The starting design was a 119-residue nanobody with no settled position on its target, a TetR family transcriptional regulator from Actinomycetes. All structures and binding effects described here were computed rather than measured, and they may be mistaken.

Target sequence: MPPTRRTHQRPLSHERIVTTALGLLSRVGLPDLTMRALGAELGVQQSALYHHVANKQTLLGAVADAILARRPTRDTTDLELPWQEVVRQCCRDLHAAVTAYPDGADIVMSMWAFGMGGRAPFDELREILGATGLDARGAKTAARTLLHFVYGHAYDEQSHAQAARSGIASDARPESDFDTGLDIILTGVESLVVR

Starting binder: QVQLQESGGGLVQAGGSLRLSCAASGTDFSSYIMGWYRQAPGKQREWVAGIIASYFRSYADFVKGRFTISRDNAKNTVFLQMNSLKPEDTAVYYCNRIPNFGRRGPDPWGKGTQVTVSS

Predicted starting complex, target first:
């Protein structure tokens, strides 16, 4: 007997598919997030999903964007914050967003690399860094360097946590060095801004 | 040279809403810190709101909770959503670049857009 549809469910839509995919990701992780599993979760044939998303990679691009959209929009009382603090807050929010979902760092970084999603953090950091007076190439390179650090650090954290849950690693954690690593990179970027 | 075009003003009753737009031409503004300013008759121009990237927003105390600044970098446009308007919000509204982290940006003011709030 297939499950009965619930009276409070919305009609099938791109938004509902992506929201449901996020929920499924949180429960089963990326390897088990399949179009078949998503169809089952929505109570539809997987062929119905393809009317809204062309393929799994397109879905994962939308999932990457949805993960990133859950970052806070920051309000501040003072736009005179040092640019280093603005960048630090952006990177911390990004780190929190991608680590909130199993395999979130992998999804976001991969979809950005494929050009299929996950672009917002790069555009935001490039804009912030451009405002410091770096030229376009410097701002782009600094933004990419920061993102590689954030995603690499998050990926390492998530991989270690998975290994610990599986009994492969005996140590649940080393002390986090995220803030120190971020400060090392910002010191380097600062030397380019002063020029 | 950068050219800034404000639009979206008009006459509205107190409690109403307006959405202002600021279109930029001549160059990509995605790396600028952008702001809205206003000038009532006989008063000095005053800062209203600012935005860094699409991420950090700041507001003058007299508009907090009523106005929202945003930007669409694909359209090279900054917006000001103004809700719960009061007669004291009556002014010409301008957009411009806020000095970037202690750097002075170009300052040519546009013509602005008139907002008139009737009681």

Residues are numbered sequentially along each chain, not by an antibody scheme. Every replacement was in the binder, and each variant was compared with its parent, the best design up to that point.

The change was S31N+F56Y, and the predicted hold on the target was looser. It put an amide in CDR1 and added a hydroxyl to an aromatic ring in CDR2. Neither design could be placed reliably, so no contacts explained the result, and the starting design remained the parent.

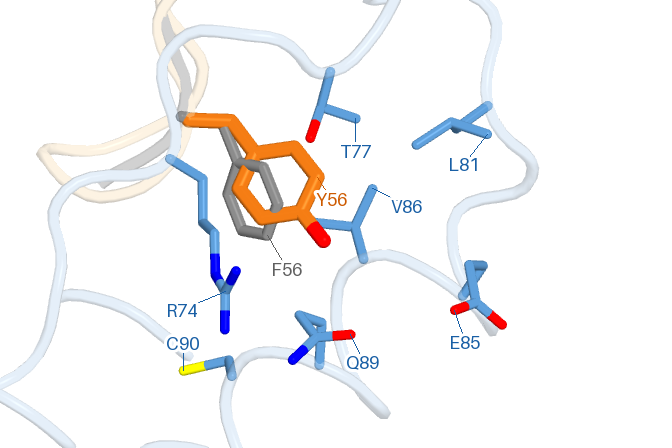
F56Y near target Arg74, Leu81 and Val86, with the old side chain gray, the new one orange and target residues blue. The close-ups each come from a single predicted structure, whose polar contacts are dashed; only those that persist from model to model count as bonds in the text.

The short version for A53S+F56Y+S58A was likely better binding. CDR2 now had a defined seat: Ser53 lay against target Glu124 and Glu127, Tyr56 against target Arg74, Thr76, Leu79, Leu81 and Val86, and Ala58 against target Thr76, Asp78 and Leu79. A small polar group beside acids and a ring among hydrophobic side chains were plausible matches, though no single replacement could take the credit. All three were carried forward.

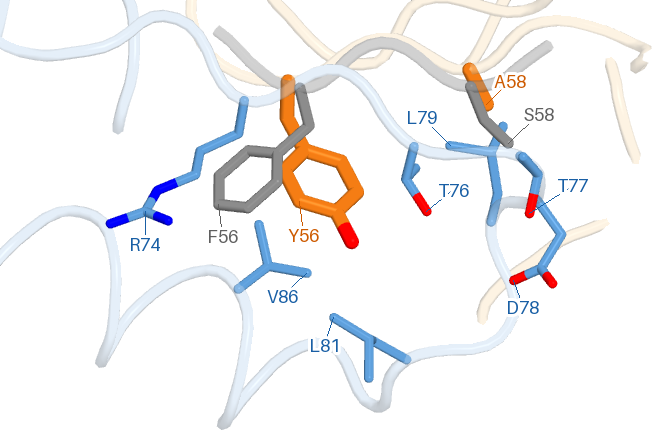
F56Y and S58A with target Arg74, Thr76, Asp78, Leu79, Leu81 and Val86.

S30K+Y59P greatly weakened predicted affinity and was dropped. In the parent, binder Ser30 in CDR1 only grazed target Glu127, while binder Tyr59 in CDR2 rested on target Asp75 and shared a backbone hydrogen bond with target Thr76. The variant had no dependable placement. Proline lacks a backbone NH and may have broken the pairing with that target strand, although the lysine was not tested separately.

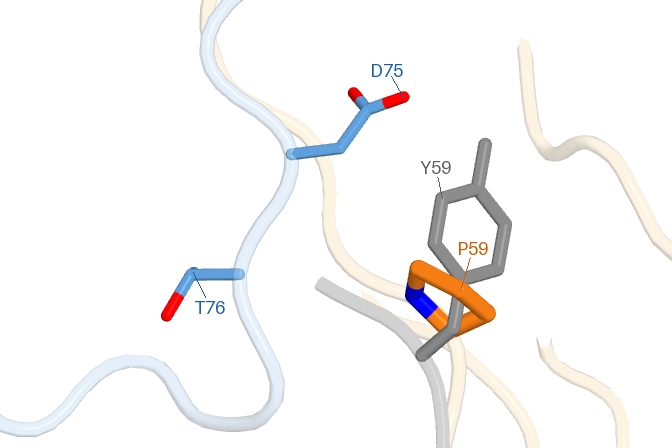
Y59P laid onto the parent's pose, beside target Asp75 and Thr76.

With N100G installed, the nanobody was expected to be a superior binder, and it became the parent. Asn100 in CDR3 had leaned on target Leu79 and hydrogen-bonded to its backbone, whereas glycine merely brushed target Ala131. Losing contacts did not explain the gain; perhaps glycine let the loop adopt a more comfortable shape.

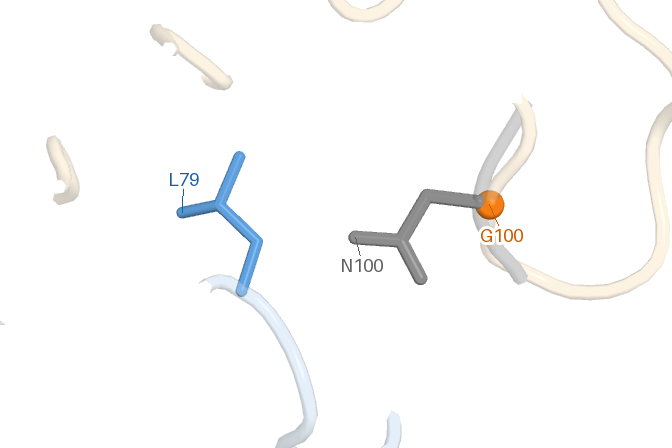
N100G beside target Leu79.

For the S54G+Y55F variant, computed affinity declined sharply, and the parent stood. Binder Tyr55 in CDR2 had hydrogen-bonded to target Asp93 and the backbone of target Gln89 and Cys90. Phenylalanine kept most of the packing and the backbone bond to target Arg74, but lost those other bonds. Binder Gly54 gained a backbone hydrogen bond to target Glu127, which serine had hardly reached. The missing tyrosine hydroxyl seemed the likelier cause, though glycine's flexibility could have contributed.

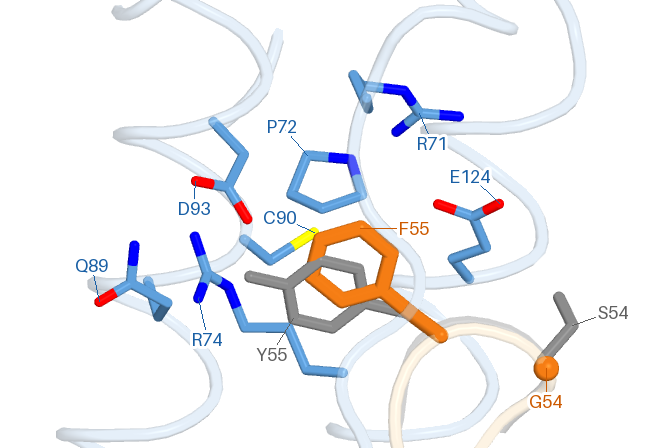
Y55F and S54G with target Arg74, Gln89, Cys90, Asp93 and Glu124.

The change to Y55F+G100D+F101L made the modelled hold far looser and was not kept. Besides removing the same hydroxyl, it put a charge in CDR3 near target Ala131 and replaced binder Phe101, whose ring had sat against target Trp83, Ala131 and Thr132. No clear binding position survived. Disturbing two aromatic contacts at once was probably costly, but the effects could not be separated.

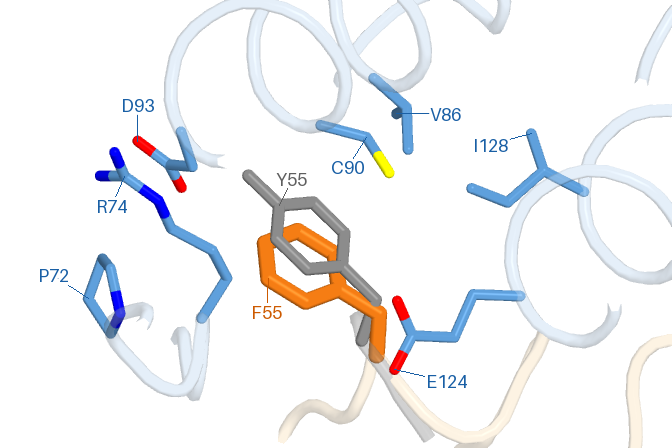
Y55F laid onto the parent's pose, among target Arg74, Val86, Cys90, Asp93 and Glu124.

In short, R103Y likely meant much worse binding, so arginine stayed. Arg103 in CDR3 had hydrogen-bonded to the backbone of target Gly130 and lain along target Thr132 and Gly133, while tyrosine made no lasting contact. The end of a helix exposes backbone carbonyls, which probably suited a flexible, positive hydrogen-bond donor better than a rigid ring.

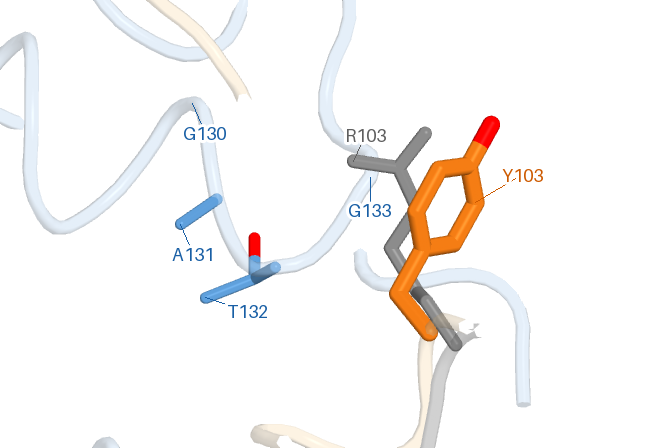
R103Y with target Gly130, Ala131, Thr132 and Gly133.

Y59R weakened predicted affinity and was set aside. The backbone bond to target Thr76 survived, but the packing against target Asp75 disappeared, and arginine formed no salt bridge with that acid. The ring apparently contributed something that an opposite charge did not replace.

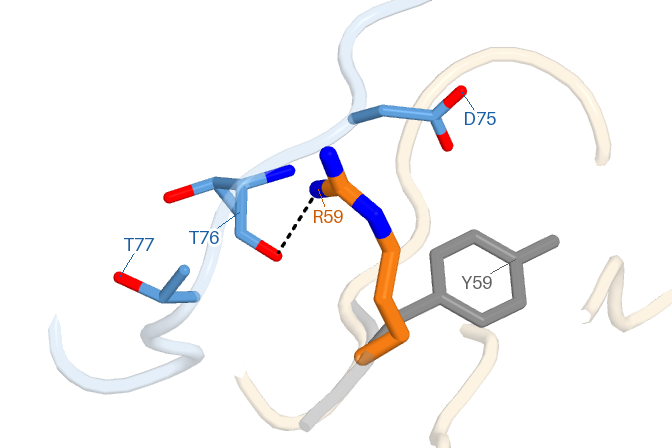
Y59R beside target Asp75, Thr76 and Thr77.

With A58L installed, the model gave a roughly equivalent binder, and the parent kept alanine. Position 58 stayed on target Leu79 and traded target Asp78 for Thr76. Binder Trp47 reached target Leu79 as binder Ile52 left it, and binder Phe101 picked up target Pro82. The interface seemed to absorb the larger side chain by rearranging, with little net benefit.

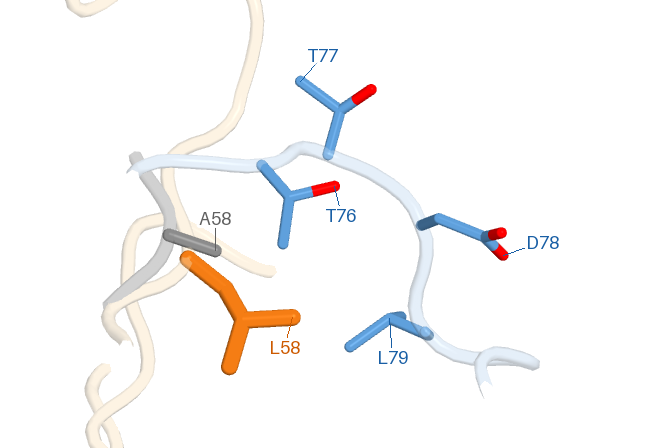
A58L with target Thr76, Thr77, Asp78 and Leu79.

For the I33V variant, predicted affinity improved, and valine was carried forward. This CDR1 position only skimmed target Leu79 and Ala131, both before and after losing a carbon. The differences lay in CDR2, where Ser53 exchanged packing on target Glu127 for a hydrogen bond to it, bonded to the backbone of target Glu124 and touched target Ile128. Binder Arg57 lost a backbone bond to target Arg74. The benefit may therefore have come indirectly, through how CDR2 settled.

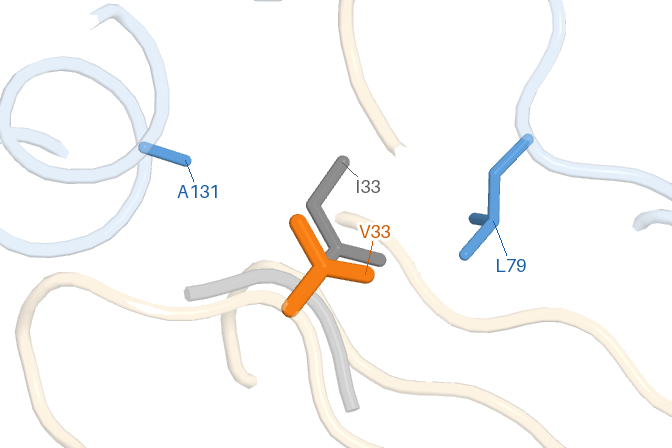
I33V near target Leu79 and Ala131.

The change was I52V+D107E, and the computed hold was tighter, making this the parent. Val52 in CDR2 touched target Leu79 and Ile128 just as isoleucine had, and neither acid at CDR3 position 107 made steady contact. Binder Tyr55 gained a backbone bond to target Arg74, while binder Ser53 gave up its new contacts and returned to packing on target Glu127. A trimmer hydrophobic residue may have eased the backbone pairing, but neither replacement was isolated.

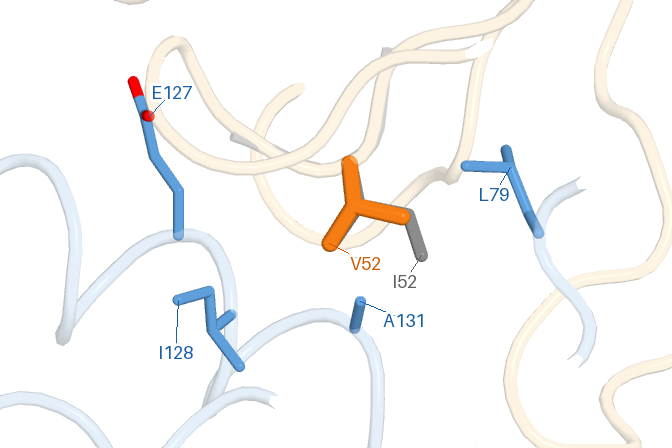
I52V with target Leu79, Glu127, Ile128 and Ala131.

The short version for S31D+G105P+P106G was likely much worse binding, so the parent stayed. Binder Ser31 had only brushed target Gly130 and Ala131, and aspartate formed a salt bridge with target Arg126. However, binder Tyr56 lost its bond to the backbone of target Glu80, and binder Ala58 and Phe101 lost touch with target Thr77 and Val86, respectively. CDR3 positions 105 and 106 made no steady contact in either design, but swapping glycine and proline could have reshaped the loop.

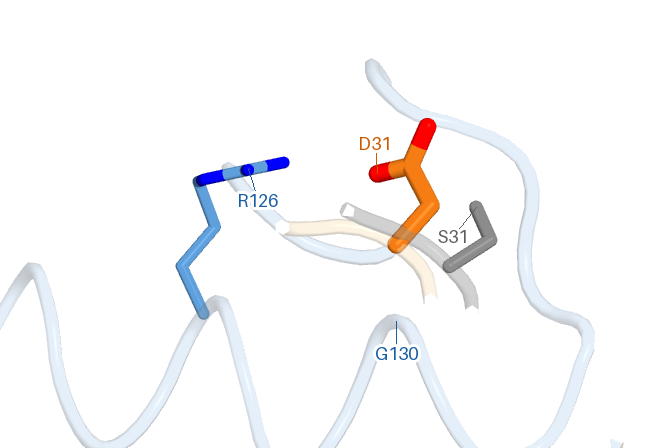
S31D with target Arg126 and Gly130.

S53R severely weakened modelled affinity and was discarded. Serine had fitted against target Glu124 and Glu127, and with arginine the binder could no longer be placed with confidence. The charges looked complementary, but there was probably too little room against this helix for so long a side chain.

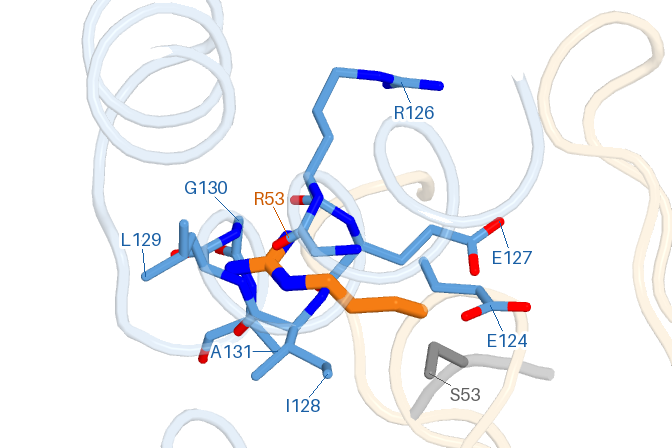
S53R laid onto the parent's pose, beside target Glu124, Glu127 and Ile128.

With A58S+G100N+G102S installed, the nanobody was predicted to be a far inferior binder, and the parent was retained. Binder Ala58 had nestled against target Thr77, Asp78 and Leu79, while the two CDR3 glycines made little or no contact. The variant found no reliable position. It reversed two earlier replacements, and a more polar position 58, a less pliable CDR3 or both may have been responsible.

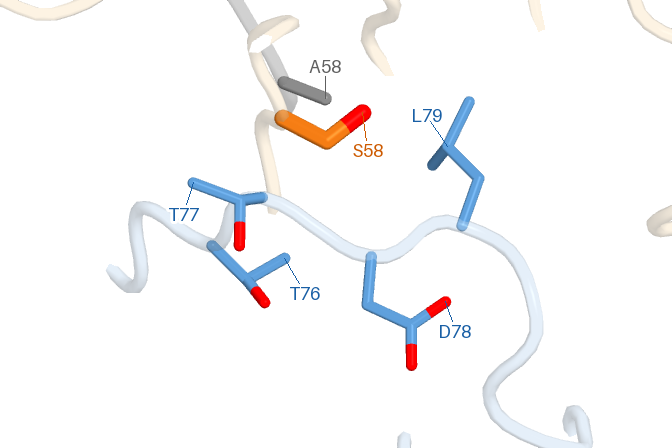
A58S with target Thr76, Thr77, Asp78 and Leu79.

For the S30D+Y56L+F101W variant, expected affinity fell steeply, and none of the three was kept. Binder Asp30 gained a salt bridge with target Arg126, and binder Trp101 preserved phenylalanine's contacts while adding a bond to the backbone of target Leu81. Binder Leu56, however, touched only target Arg74 and Val86, losing tyrosine's packing on target Leu79 and Leu81 and its bonds to the backbone of target Glu80 and Leu81. That loss offered the simplest explanation, though an unproven one.

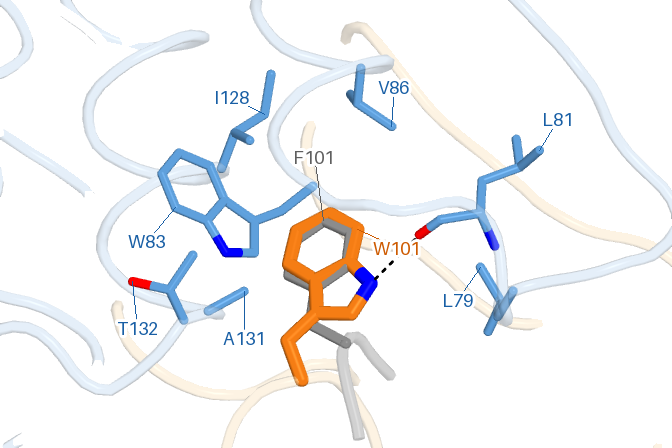
F101W among target Leu81, Trp83, Val86, Ile128, Ala131 and Thr132.

The change to A58V left the predicted hold much looser, so alanine remained. Valine traded target Asp78 for Thr76, and target Leu79 gained binder Trp47 but lost binder Val52 and Tyr56. Binder Tyr55 also left target Val86. Since leucine had been tolerated in an earlier parent, size alone was a poor explanation; valine's branching next to the backbone may have displaced its CDR2 neighbours.

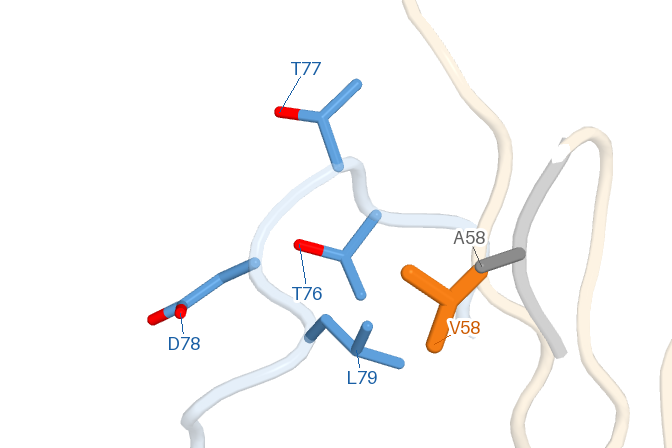
A58V with target Thr76, Thr77, Asp78 and Leu79.

The best design overall carried I33V+I52V+A53S+F56Y+S58A+N100G+D107E. It had a confidently modelled interface and was predicted to bind far better than the start.

Final binder: QVQLQESGGGLVQAGGSLRLSCAASGTDFSSYVMGWYRQAPGKQREWVAGIVSSYYRAYADFVKGRFTISRDNAKNTVFLQMNSLKPEDTAVYYCNRIPGFGRRGPEPWGKGTQVTVSS

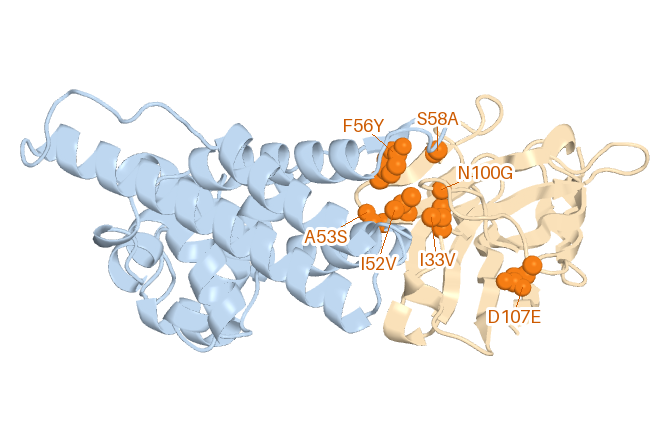
The final complex, with the target pale blue, the binder pale orange and side chains that differ from the start as orange spheres.

The predictions favored an interface carried by CDR2, with binder Tyr55, Arg57 and Tyr59 pairing their backbones with the target strand at Arg74 and Thr76, and binder Arg57 forming a salt bridge with target Asp75. They preferred tyrosine at binder positions 55 and 56, where it supplied both packing and hydrogen bonds, and at 59, against target Asp75. Compact residues suited the binder positions around these: valine at 33 and 52, serine at 53 and alanine at 58. In CDR3 they favored glycine at 100, Phe101 on the hydrophobic patch of target Trp83, Val86 and Ile128, and Arg103 at the helix end.

They disfavored arginine at binder position 53 or 59, valine at 58 and tyrosine at 103, along with combinations that removed the CDR2 tyrosines, put proline in the paired strand or altered the CDR3 glycines. New salt bridges to target Arg126 did not rescue variants that gave up contacts in the core of the interface.